User: How does a binder cover exposed methionine and aromatic side chains while satisfying the charges right beside them? That is the problem at this site on PTS galactitol transporter subunit IIB from Chloroflexota.

Target: MYKVKIIVVCGSGVAMAMHAAFKLREALEKEKLYVHIDGTGNNELASRIGSYDMVVSNAQVTVKTDKPVFSAIPLITGVGEKELLAQIVAKVKEIQEAKNGAK

Starting minibinder: SRYRREFDRLKRSVEEKLEAEREKIESGNGKISDSEAEKLFSFGMDFLNEAEDRVDEFEDDPEALEELEDFISDMFSIFREFFAYLDKRIEN

A model of the two together, with the target as the first chain:
């Protein structure tokens, strides 16, 4: 089964990005969606994005990409967190189905 | 099952490592640098990524898969508690 790869970007530092990534993994584990999730700082995204299927970021993503980009702000503030997580869960399922069906 | 023994050994190894890291922080000034916290967050995330990668390995053995899923849930809870501990102690 294809493992969807998510990169979490936090402009304030890698430790904050990893914290947001952990909250995301919690929601995905509840759905039994086993994925790869890494955290990074804003300066590293351009060199790393090619290895990932999806971006979750609390900063403006200036890298040109056709990959899904979600705001991490609801994960940090808690406001709108459930709606964001539902959207991300749905996108993970969509990507996984597309990758398993195409391959 | 033999997978439970393997998972228990891995869990104990991680718990010992994390307890040692807590003691290191507490014996110092009670704080950890952003750089050192990043290393520990990365360790936990890499561990969970590797554990979750094994799910496909157990597809044909529902009982072993359940043991792996329980292990992942246990490790998630252990890392959640530890990351919350770190988050309160990061210097700037």
């Amino acid at each position: 089964m294809y493992k969807v790869k998510i990169i979490v970007v936090c402009g304030s530092g890698v430790a904050m990005a990893m914290h947001a990534a952990f909250k995301l993994r919690e929601a995905l584990e509840k759905e039994k969606l086993y994925v790869h999730i890494d955290g990074t700082g804003n300066n590293e995204l351009a060199s790393r994005i090619g290895s990932y299927d999806m971006v979750v970021s609390n900063a403006q993503v200036t890298v040109k990409t056709d990959k899904p980009v979600f705001s991490a702000i609801p994960l940090i503030t808690g406001v709108g967190e459930k709606e964001l997580l539902a959207q991300i869960v749905a996108k993970v399922k969509e990507i996984q189905e597309a990758k398993n069906g195409a391959k | 099952s033999r997978y439970r023994r393997e998972f228990d050994r891995l869990k104990r190894s991680v718990e010992e490592k994390l307890e040692a890291e807590r003691e290191k922080i507490e014996s110092g000034n009670g704080k950890i640098s952003d750089s050192e916290a990043e290393k520990l967050f990365s360790f936990g995330m890499d561990f969970l990524n590797e554990a979750e990668d094994r799910v496909d390995e157990f597809e044909d053995d529902p009982e072993a898969l359940e043991e792996l899923e329980d292990f992942i849930s246990d490790m998630f809870s252990i890392f959640r508690e530890f990351f919350a501990y770190l988050d309160k102690r990061i210097e700037n």

Reply: The binder's second and third helices lie across target M18, F22 and Y34, with polar side chains meeting target K3, R25, E26 and K32. All structures and binding effects here are computed estimates, with no experimental test behind them.

User: What does F to A at position 76 do in the binder's third helix?

Reply: Predicted binding is about the same, so the baseline stays. F76 rests against target F22, R25, E26 and E29, while alanine only grazes F22 and E29. The ring's packing seems dispensable.

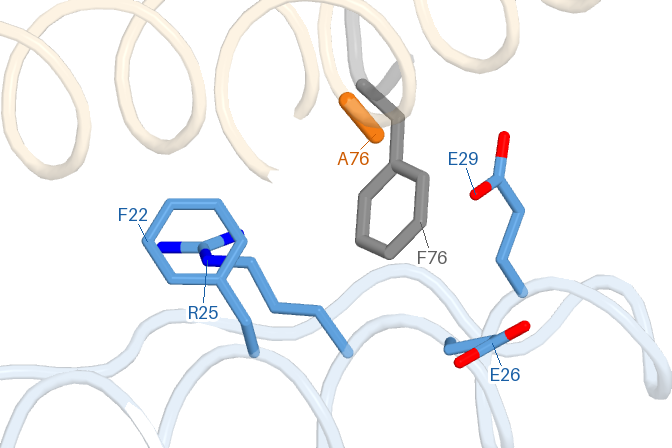
F to A at position 76, old side chain gray and new orange, with target F22, R25, E26 and E29 in blue. The close-ups each come from a single predicted structure, whose polar contacts are dashed; the discussion ignores those that don't recur across predictions.

User: And F to W at position 76?

Reply: The predicted effect is neutral, and F76 remains. The larger ring reaches target M18 and A21 but leaves E26 and E29, and binder R80 loses its salt bridge to target E26. Gains and losses may cancel.

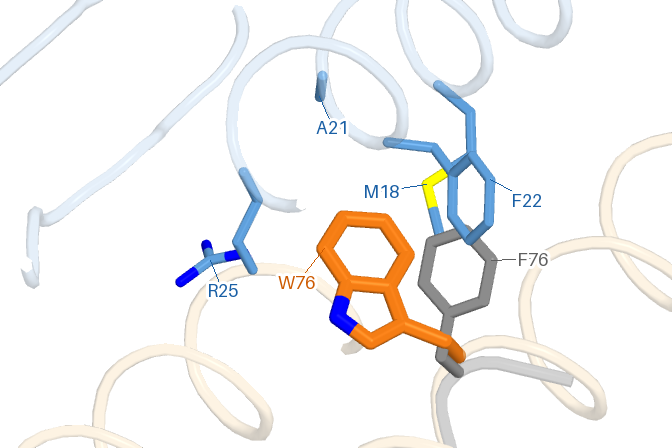
F to W at position 76 near target M18, A21, F22 and R25, with the old binder overlaid on the new pose.

User: What about F to Y at position 41, in the second helix?

Reply: This candidate is predicted to bind much more tightly and becomes the baseline. Either ring covers target A15 and M18, but binder D34 gains a hydrogen bond to the target's A15 backbone. The more polar ring may seat this end better.

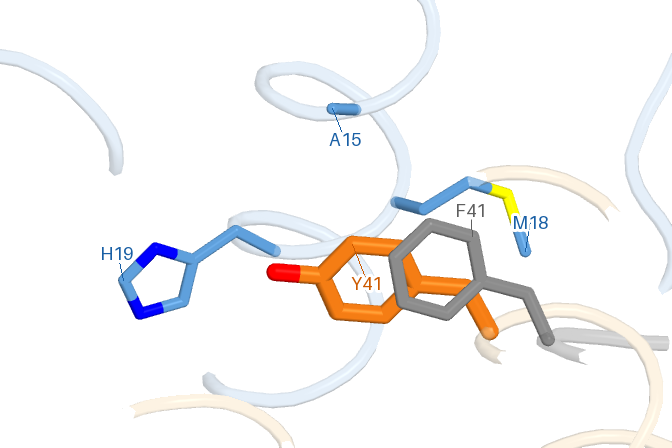
F to Y at position 41 beside target A15, M18 and H19.

User: What happens with F to R at position 76?

Reply: The modelled interaction gets much weaker. Arginine pairs with target E29 but loses the ring's contact with R25, and binder D56 loses its salt bridge to target K3. A positive charge may sit poorly near target R25.

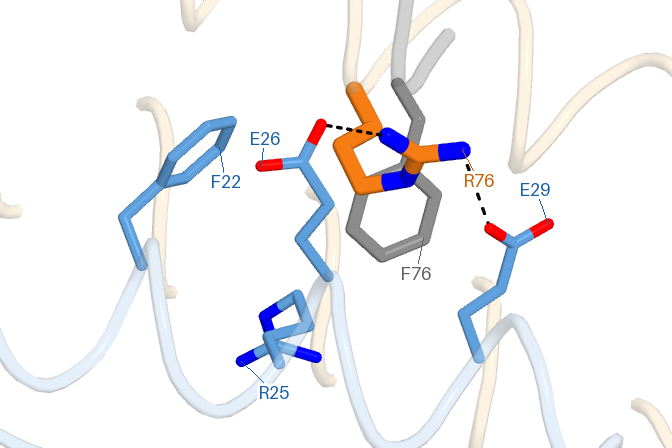
F to R at position 76 among target F22, R25, E26 and E29.

User: And M to F at position 45, midway along the second helix?

Reply: The predicted effect is negative. Flexible methionine fits among target M18, A21, F22, R25 and I37, whereas the ring reaches only A21 and R25, suggesting a poorer fit in this candidate.

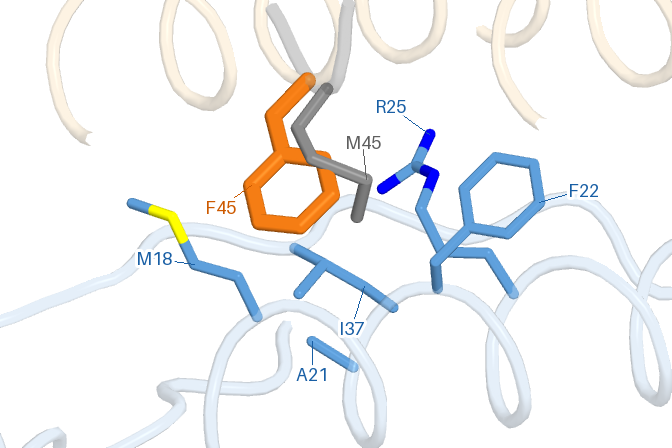
M to F at position 45 with target M18, A21, F22, R25 and I37.

User: Further along, what about E to S at position 52?

Reply: It is predicted to bind more weakly. Serine still touches target Y34 but appears too short to replace glutamate's hydrogen bond to the V35 backbone, and lacks the charge for its salt bridge with target R25.

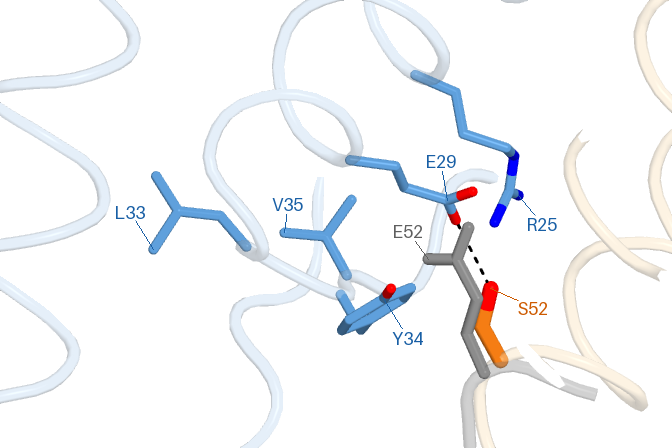
E to S at position 52 near target R25, Y34 and V35.

User: Suppose M to F at position 45 accompanies F to R at position 76?

Reply: The predicted effect is strongly negative. Both original residues contact target F22 and R25, but this candidate has no reliable placement, so its contacts are unknown.

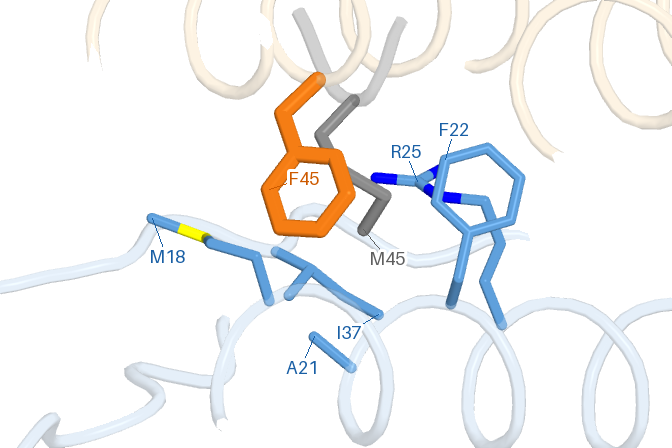
M to F at position 45 near target A21, F22 and R25.

User: What about L to A at position 68, in the third helix?

Reply: Modelled binding is much weaker, with the pose uncertain. L68 has no consistent target contact, so the interface offers no explanation. Leucine may support the binder's own fold.

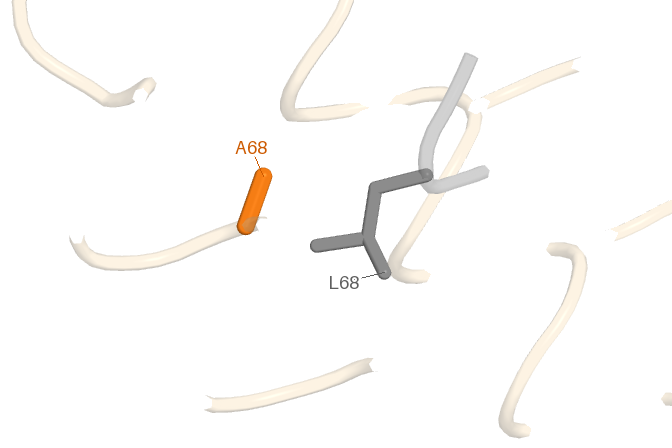
L to A at position 68, overlaid on the earlier design's pose.

User: And Y to D at position 41?

Reply: The candidate is predicted to bind much more weakly and cannot be placed with confidence. A short, charged side chain probably cannot replace a ring against nonpolar target A15 and M18.

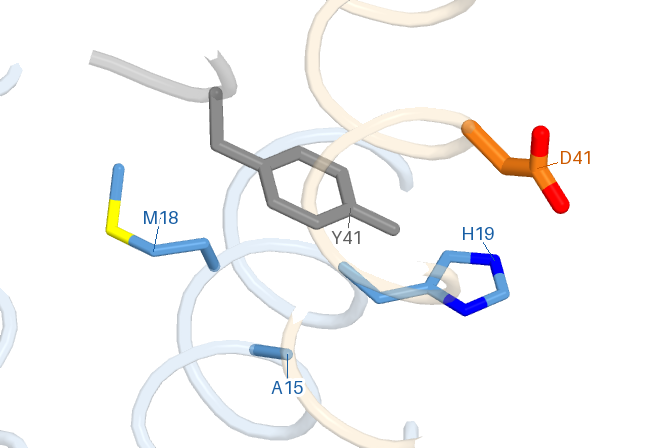
Y to D at position 41, overlaid on the earlier pose beside target A15, M18 and H19.

User: How about E to S at position 52 with A to D at position 84?

Reply: Together they make the modelled interaction much weaker. S52 hydrogen-bonds to target R25 and E29, but the salt bridge and V35 backbone bond disappear. In the third helix, D84 brushes target H19, where alanine has no lasting contact.

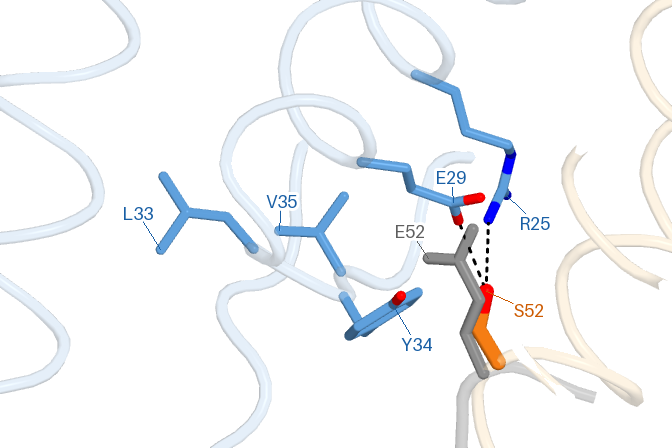
E to S at position 52 beside target R25, E29 and Y34.

User: And M to F at position 45 with A to D at position 84?

Reply: This pair is predicted to bind much more tightly, and both swaps enter the baseline. F45 keeps all of methionine's partners, while D84 hydrogen-bonds to target H19 in place of binder D87. Since F45 alone is unfavorable, D84 may help the ring settle. Whether D84 needs F45 is unknown.

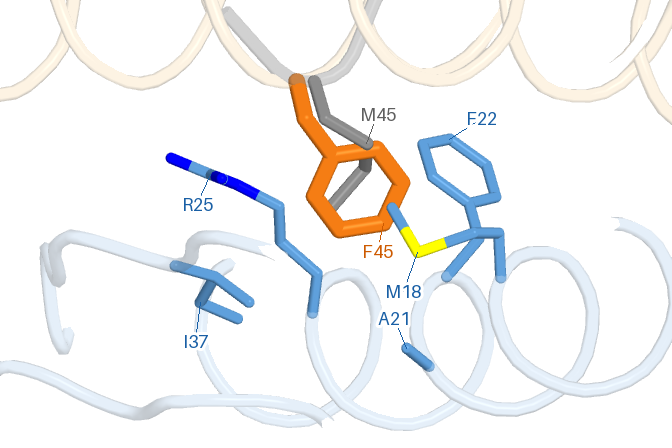
M to F at position 45 among target M18, A21, F22, R25 and I37.

User: What about V to L at position 55 with E to Q at position 69?

Reply: The modelled interaction weakens sharply. Leucine, like valine, touches target Y34, but neutral Q69 gives up glutamate's salt bridge to target K32 and hydrogen bond to Y34. Those losses are a plausible cause, though neither swap is isolated.

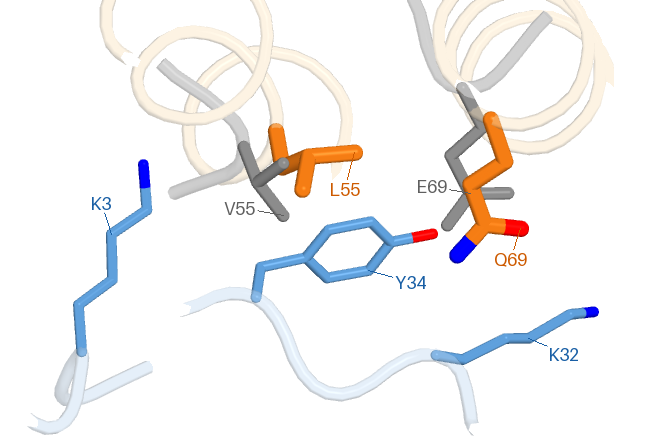
V to L at position 55 and E to Q at position 69 near target K3, K32 and Y34.

User: How does E to S at position 52 fare on this baseline?

Reply: Its predicted effect is strongly negative. The links to target R25 and V35 vanish, and binder F45 also loses R25. Glutamate may hold that arginine in place for packing.

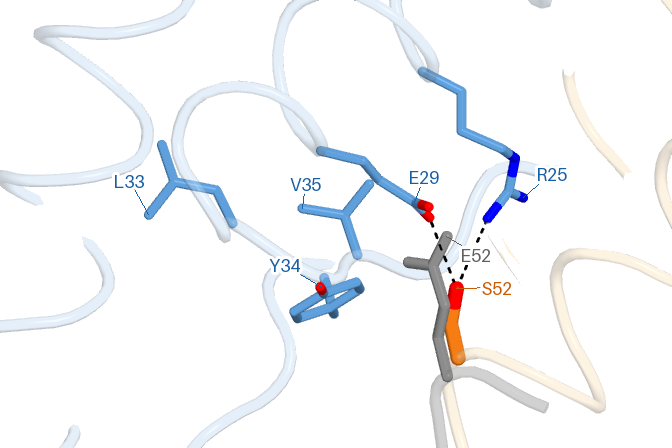
E to S at position 52 with target R25, Y34 and V35.

User: And E to G at position 38, early in the second helix?

Reply: The modelled interaction gets stronger, making this the baseline. Glycine largely gives up glutamate's contact with target V14, but binder D34 reaches target G13, and binder N49 and D87 gain hydrogen bonds to target H36 and H19, respectively. Removing bulk may allow a closer approach.

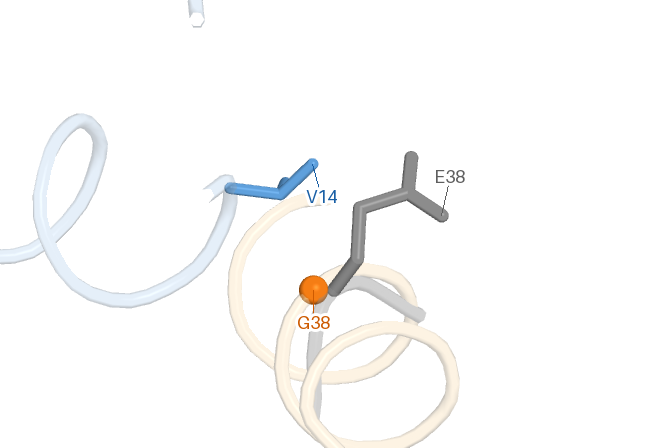
E to G at position 38 beside target V14.

User: What about D to E at position 56 with F to Y at position 79?

Reply: Much weaker binding is predicted. The longer acid loses aspartate's salt bridge to target K3 and hydrogen bond to the M1 backbone, while either ring at 79 meets target F22. The acid's reach may matter, but the added hydroxyl could also contribute.

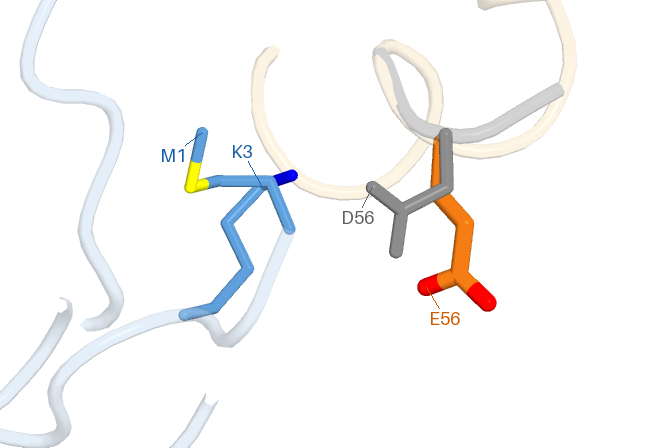
D to E at position 56 near target M1 and K3.

User: And A to I at position 37?

Reply: This candidate is predicted to bind much more weakly. Isoleucine presses against target A15, which alanine only skims, but binder N49 loses hydrogen bonds to target H36 and D38. Extra bulk may shift the second helix.

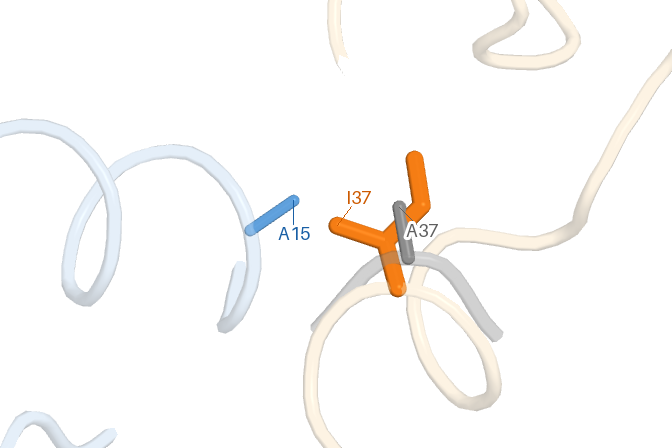
A to I at position 37 beside target A15.

User: What about E to S at position 52 with K to E at position 88?

Reply: The modelled interaction gets far weaker. Serine again drops the bonds to target R25 and V35. Position 88, in the third helix, has no stable target contact either way, so its share is unclear.

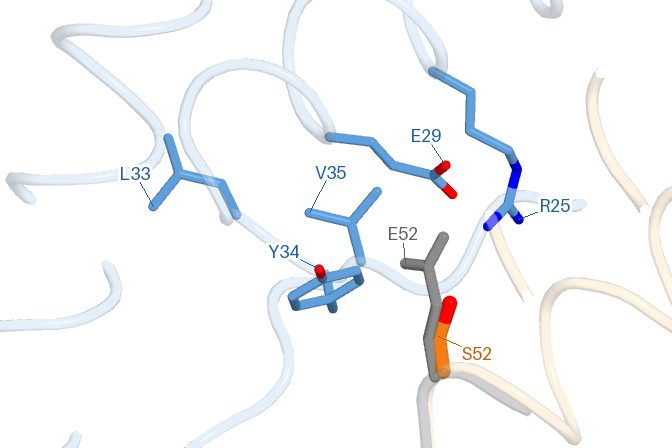
E to S at position 52 alongside target R25, Y34 and V35.

User: Which candidate is best overall?

Reply: The one carrying G38, Y41, F45 and D84 is predicted to bind much more tightly than the start, with a confidently modelled interface.

Its sequence: SRYRREFDRLKRSVEEKLEAEREKIESGNGKISDSEAGKLYSFGFDFLNEAEDRVDEFEDDPEALEELEDFISDMFSIFREFFDYLDKRIEN

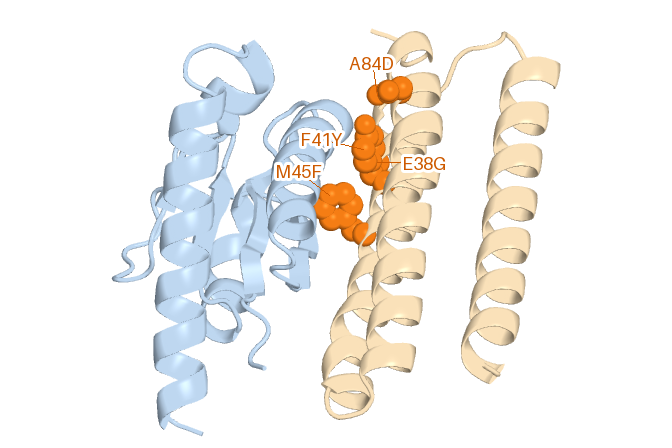
The final complex, target pale blue and binder pale orange, with side chains that differ from the start as orange spheres.

User: So what does this target want from a binder?

Reply: The predictions favor a nonpolar center, with binder Y41 over target A15 and M18, and F45, when accompanied by D84, against target A21, F22 and I37. An aspartate meets target H19, though in the final model it is binder D87 rather than D84. Small residues are favored at binder positions 37 and 38.

Around that center, they favor polar groups with suitable reach: binder N49 for target R25, H36 and D38, and binder E52 for target R25 and the V35 backbone. Paired swaps less directly support binder D56 for target K3 and E69 for target K32.

Binder position 76 tolerates alanine or tryptophan, but the predictions argue against arginine there, as well as aspartate at 41, isoleucine at 37, serine at 52 and alanine at 68.